Binding a small protein to bacterial orotate phosphoribosyltransferase

How can a small protein grip a surface where greasy side chains sit among charges that would rather stay in water? This site on bacterial orotate phosphoribosyltransferase, an enzyme of pyrimidine synthesis, posed that problem, with leucines and aromatic rings lying beside arginines, lysines and an aspartate. All structures and binding outcomes here were predicted by computer, not measured.

The target sequence was: MRYYQRTELITKLKEVALLEGDFLLRSGKRSKYYLDKYLFEGIPSILRSLAHHMARLVPEDITRLAGVELGGIPVVTALSMETDIPCIFVRKQAKDHGQSKLVEGVYEPGDRVLMIEDVVTTGGQLIEMIGYMKEQMGLSVVGVIAVLDRNEGSRKAFAELGLPFNALFSREDLGF

The starting minibinder, 71 residues long, was: GKLNSAEDAKRMEKILKAIVKKFDDDDEAVPIDKDDPENAGKSDAQLILDAAIRFARKKGQFKLAKELAKL

Backbone model:
Amino acid sequence: MRYYQRTELITKLKEVALLEGDFLLRSGKRSKYYLDKYLFEGIPSILRSLAHHMARLVPEDITRLAGVELGGIPVVTALSMETDIPCIFVRKQAKDHGQSKLVEGVYEPGDRVLMIEDVVTTGGQLIEMIGYMKEQMGLSVVGVIAVLDRNEGSRKAFAELGLPFNALFSREDLGF
Amino acid sequence: GKLNSAEDAKRMEKILKAIVKKFDDDDEAVPIDKDDPENAGKSDAQLILDAAIRFARKKGQFKLAKELAKL
Repeated sequence: MRYYQRTELITKLKEVALLEGDFLLRSGKRSKYYLDKYLFEGIPSILRSLAHHMARLVPEDITRLAGVELGGIPVVTALSMETDIPCIFVRKQAKDHGQSKLVEGVYEPGDRVLMIEDVVTTGGQLIEMIGYMKEQMGLSVVGVIAVLDRNEGSRKAFAELGLPFNALFSREDLGF
Repeated sequence: GKLNSAEDAKRMEKILKAIVKKFDDDDEAVPIDKDDPENAGKSDAQLILDAAIRFARKKGQFKLAKELAKL
């Protein structure tokens, strides 16, 4: 299968998923532009190319990938297929307490986990999830990779935790 | 008021931000839809209030949506 090179992939992402309008983002900021993750994640050539480029960022010692619902799940699945590293799926919120699972899939205590996201803005919810995974599940969360970092606080937040964070693209890379 | 001043728009934006902060569990952007032809002639405040109502309904907050519709 052929993969889009980085420049071509940027063009495809903007073509299919960059919406112009007036949007309120989770950060509380207003933006004329929004990259709609679901518009690009459903296109096999784009999703496969994203996974190809992300695979180059995966550390050698990773034993588990973790994708965050919902938009992280297609990305982590494609990356799992590309790298042959098994993955789990993480809910943003546990359901009602007592019987709820935060994580779906198979994992082992001591797994070295790489968190996979589609779009990161502040990182706050992800940091809460990571805390639970470390404290309640015994997982070693060693980093985060995202498709897009909007950097509305995320880089500072991850840096304060000493958590490695990479993204394939910034807003500048995509022209917005 | 009739929700047609810049101050009204700021109030509606503050309300929308609070709702998004509390109920957005999917990191979605909330479209204001100012370029939608169905919204021609609406003020910025009216557009933002409409977006807040749509978002509240999408998140199952039907009582909140009903109260917002009274503004």

Each round changed the binder and was judged against the baseline, the best design up to that point.

Round one was Glu13Ile+Asp24Pro. Glu13, in the first helix, formed a salt bridge with target Arg30, while Asp24, in the following loop, only grazed target Arg26 and Gln125. The pair ranked far lower and had no reliable bound structure. Either lost charge or a stiffened loop could have contributed.

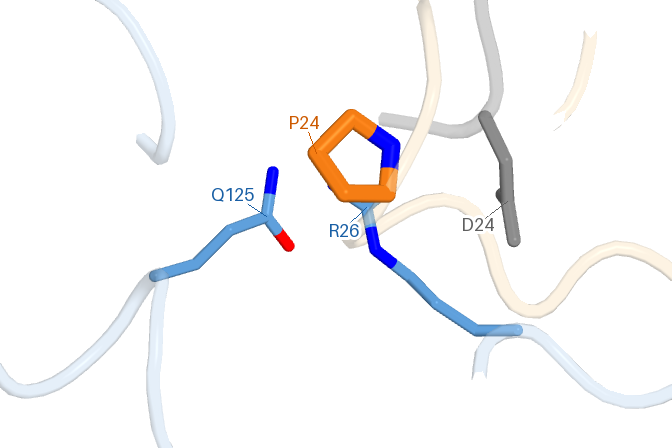
Asp24Pro is overlaid on the earlier pose near target Arg26 and Gln125, with the old side chain gray, the new orange and target residues blue. Here and below, any dashes link polar atoms that lie close in one sampled model; only those that persist from model to model count as bonds in the text.

Next came Ile32Trp, at a loop residue that rested against target Asp22 and shared a backbone hydrogen bond with it. This variant ranked lower. Its placement was uncertain, perhaps because the broad indole crowded that backbone pairing.

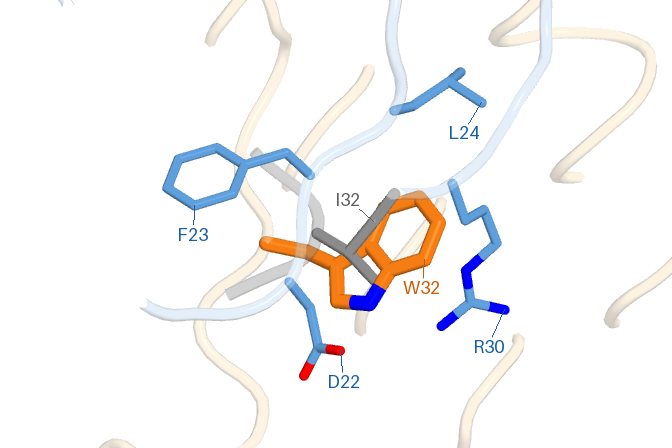
Ile32Trp is shown with target Asp22, Phe23, Leu24 and Arg30.

Asp26Pro replaced a loop residue that hydrogen-bonded to target Lys37, Tyr38 and Leu70. The design ranked lower, with no clear binding geometry. Proline removes the carboxylate and restricts the backbone, and either effect might have disturbed those bonds.

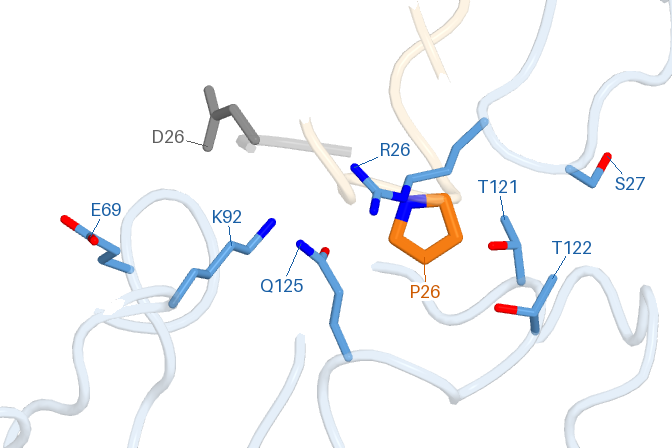
Asp26Pro is overlaid on the earlier pose near target Arg26, Lys92 and Gln125.

In round four, Leu16Phe altered a helix residue lying against target Leu24. It ranked about level and was not kept. The ring preserved that contact, suggesting that either hydrophobe could serve. Elsewhere, binder Glu28 gained a backbone bond to target Arg26, but binder Asp26 and Asp27 lost links to target Lys37 and Arg26, and binder Lys34 approached the like-charged target Arg30.

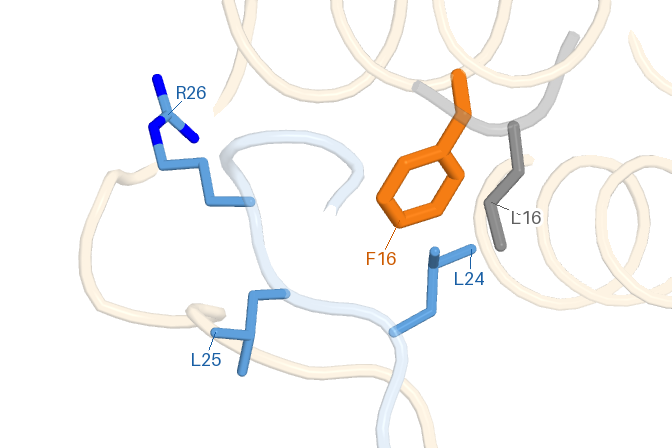
Leu16Phe appears beside target Leu24, Leu25 and Arg26.

Val30Leu lengthened a loop residue whose backbone paired with that of target Leu24. The result ranked far lower and could not be placed with confidence. Valine branches close to the backbone and favors extended conformations, which may have supported the pairing.

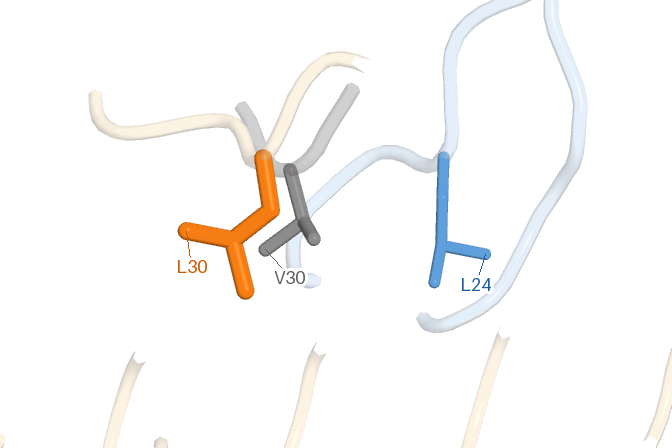
Val30Leu is drawn with target Leu24.

Round six tried Glu13Ile alone, replacing the salt-bridge partner of target Arg30. It ranked far lower, without a dependable pose. This change was therefore damaging even without the proline of round one, probably because isoleucine cannot balance arginine's charge.

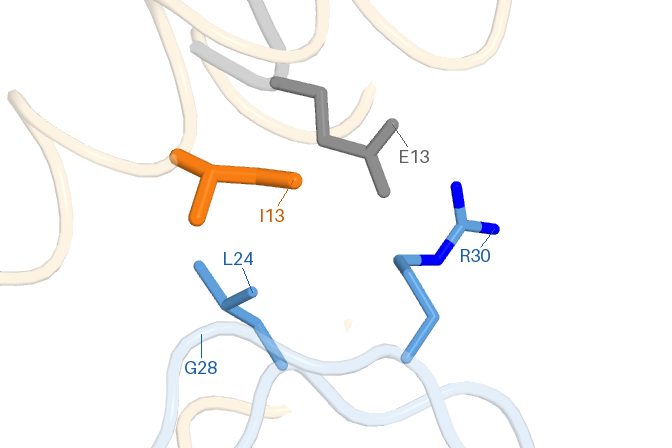
Glu13Ile is shown near target Leu24, Gly28 and Arg30.

Ile32Tyr returned to the loop residue paired with target Asp22. This design ranked far lower, and its position was unresolved. As with tryptophan, an aromatic ring may have fitted poorly where the backbones met.

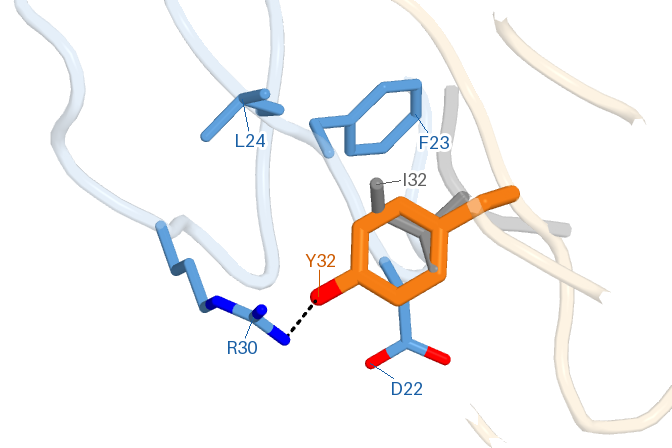
Ile32Tyr appears with target Asp22, Phe23, Leu24 and Arg30.

In round eight, Val20Tyr enlarged a helix residue that only brushed target Arg26. The variant ranked lower. No convincing complex emerged, though a rigid ring with a polar tip may have been hard to accommodate.

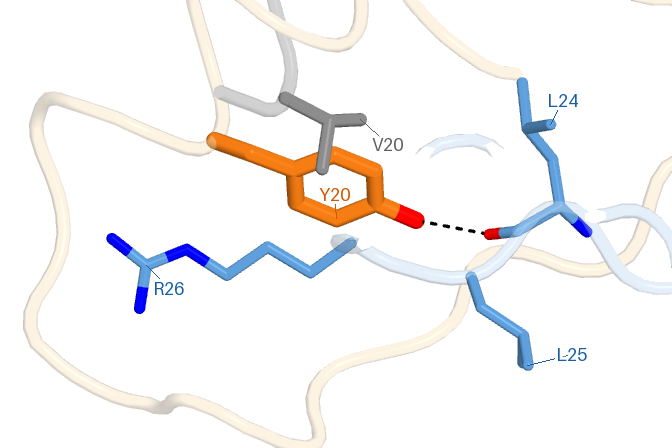
Val20Tyr is drawn beside target Leu24, Leu25 and Arg26.

Asn4Asp+Ala29Asp changed two loop positions. Asn4 had no lasting target contact, whereas Ala29 nestled against target Phe23 and Tyr34. Together they ranked lower, leaving the pose in doubt. Burying a carboxylate against aromatic rings was a plausible cost, but neither change was tested alone.

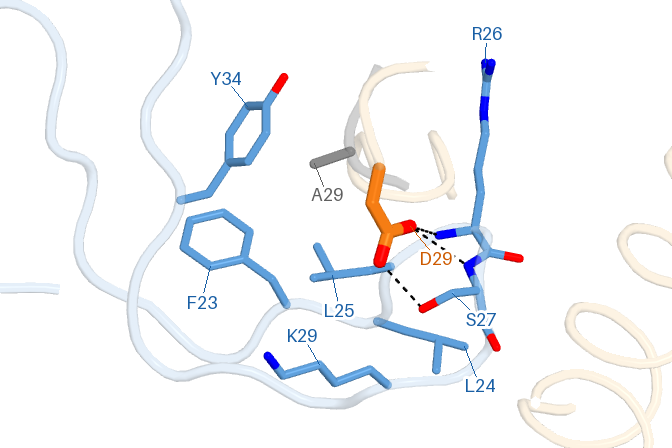
Ala29Asp is shown among target residues including Phe23, Leu25 and Tyr34.

Round ten made Val20Ile, at the helix position just within reach of target Arg26. The ranking hardly moved, and valine stayed. Isoleucine pressed against target Leu24 and Arg26, but binder Asp27 lost its salt bridge to that arginine, possibly cancelling the benefit.

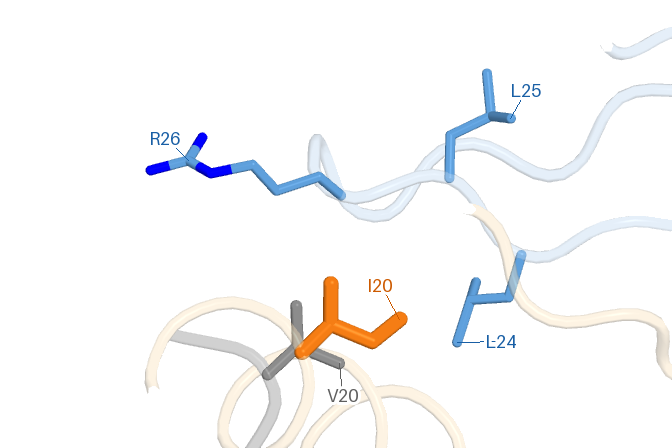
Val20Ile appears with target Leu24, Leu25 and Arg26.

Lys21Leu changed the neighboring helix residue, which also skimmed target Arg26. It ranked lower and gave no trustworthy pose. So faint an original contact did not explain the loss.

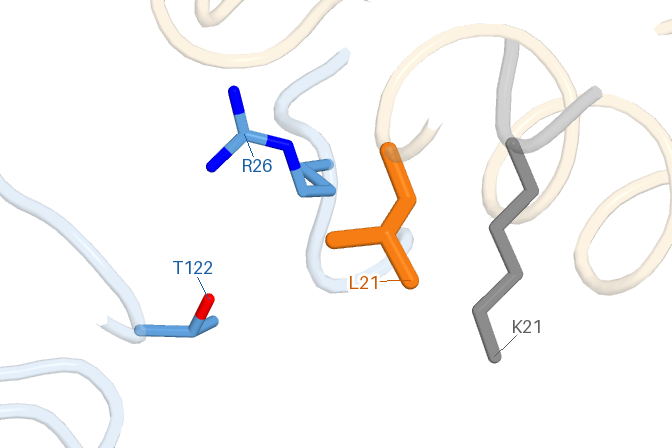
Lys21Leu is drawn near target Arg26 and Thr122.

Round twelve was Val20Met+Asp25Glu. Both old residues lightly touched target Arg26, and Asp25, in the loop, also grazed target Lys92. The combination ranked higher and became the baseline. Met20 lay across target Leu24, Leu25 and Arg26, and the Glu25 backbone hydrogen-bonded to target Lys92, although binder Asp27 lost its bridge to target Arg26. Flexible methionine may have reached farther than isoleucine while fitting where tyrosine could not, but the credit could not be divided between the changes.

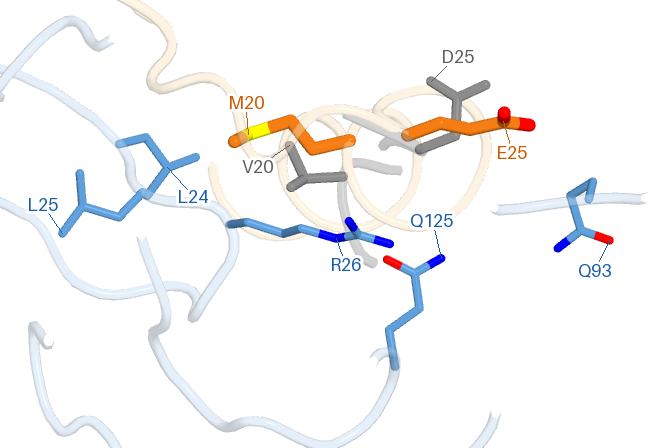
Val20Met+Asp25Glu is shown with target Leu24, Leu25, Arg26, Gln93 and Gln125.

On that baseline, Ile32Phe again replaced the residue resting on target Asp22. It ranked lower, with no settled pose. Phenylalanine has no polar side-chain group, so bulk or shape seemed the likeliest problem shared by all three aromatics.

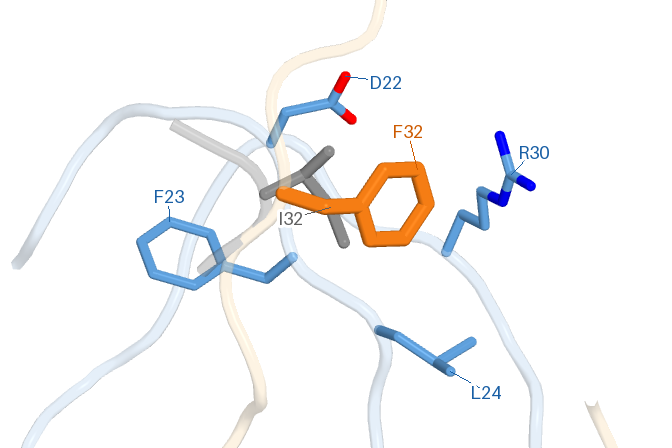
Ile32Phe appears near target Asp22, Phe23, Leu24 and Arg30.

In round fourteen, Lys17Leu changed a helix residue that leaned on target Gly28. The design ranked higher, and the change was carried forward. Leucine kept that contact and added target Leu24 and Arg26. It probably extended the helix's nonpolar face while removing a positive charge near an arginine.

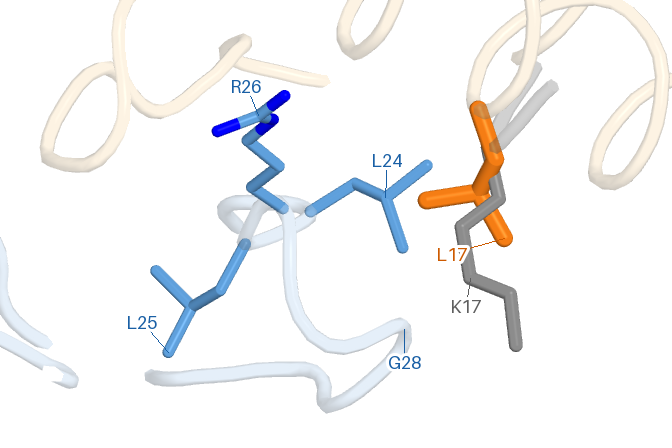
Lys17Leu is drawn with target Leu24, Leu25, Arg26 and Gly28.

Leu17Asn then put an amide in place of the leucine touching target Leu24, Arg26 and Gly28. The two ranked about equally, so leucine remained. Asparagine hydrogen-bonded to the backbone of target Leu25 and Arg26, while binder Ile32 met target Phe23 and binder Asp44 formed a salt bridge with target Arg30. Polar bonds apparently could stand in for packing here.

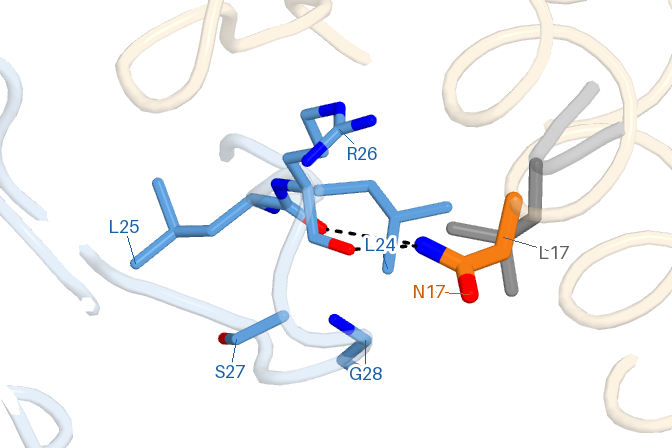
Leu17Asn is shown along target Leu24 through Gly28.

Asp26Glu lengthened a loop residue that, in this baseline, formed a salt bridge with target Arg26 and lay against target Gln125. It ranked much the same and was not adopted. Glutamate kept the glutamine contact and exchanged the bridge for hydrogen bonds to target Thr121 and Thr122, seemingly an even trade.

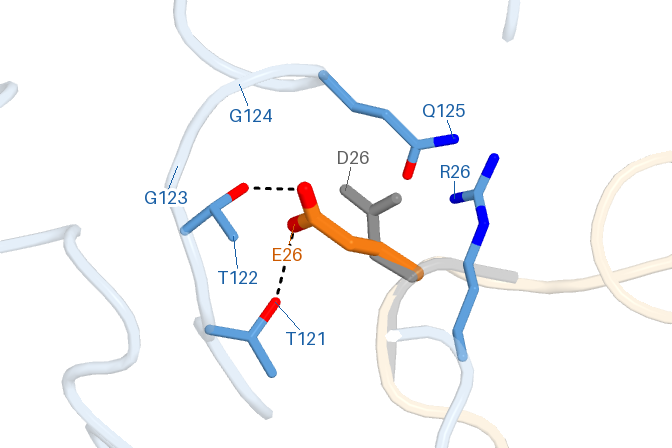
Asp26Glu appears with target Arg26, Thr121, Thr122 and Gln125.

In round seventeen, Asp24Gly removed a loop side chain that by then also formed a salt bridge with target Arg26. The variant ranked far higher and became the baseline. Gly24 hydrogen-bonded to the same arginine through its backbone. Glycine allows backbone angles that other residues resist, so it may have let the loop settle more comfortably. That reading fitted the earlier proline result, although proline was never tried alone at this position.

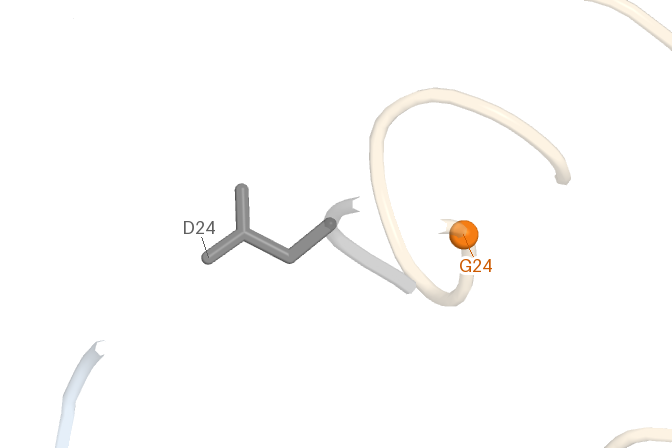
Asp24Gly is shown with the old binder overlaid on the new pose and no target residue near enough to draw.

The best design overall thus carried Lys17Leu+Val20Met+Asp24Gly+Asp25Glu. It ranked far higher than the start, and its interface was predicted with confidence.

Its sequence was: GKLNSAEDAKRMEKILLAIMKKFGEDDEAVPIDKDDPENAGKSDAQLILDAAIRFARKKGQFKLAKELAKL

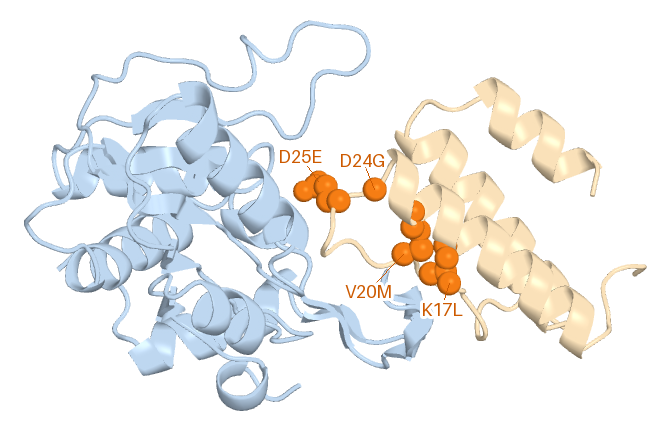
The whole final complex shows the target in pale blue and the binder in pale orange, with side chains that differ from the start as orange spheres.

What did this target want from a binder? Along the helix, the predictions favored glutamate at position 13, opposite target Arg30, and nonpolar side chains at 16, 17 and 20 around target Leu24. Position 16 accepted leucine or phenylalanine, and 17 did as well with a hydrogen-bonding asparagine as with leucine. Methionine at 20 was favored together with glutamate at 25.

In the loop, the predictions favored glycine at 24, followed by an acidic run facing the target's positive charges. In the final model, binder Glu25 paired with target Lys37 and Lys92, binder Asp26 with target Arg26, and binder Asp27 with target Lys37. Beyond them, the binder's compact Ala29 and Pro31 covered target Phe23, and its beta-branched Val30 and Ile32 made backbone bonds to target Leu24 and Asp22.

The predictions argued against aromatics at binder position 32, tyrosine at 20, isoleucine at 13, leucine at 21 or 30, proline at 26 and, less certainly, a charge at 29.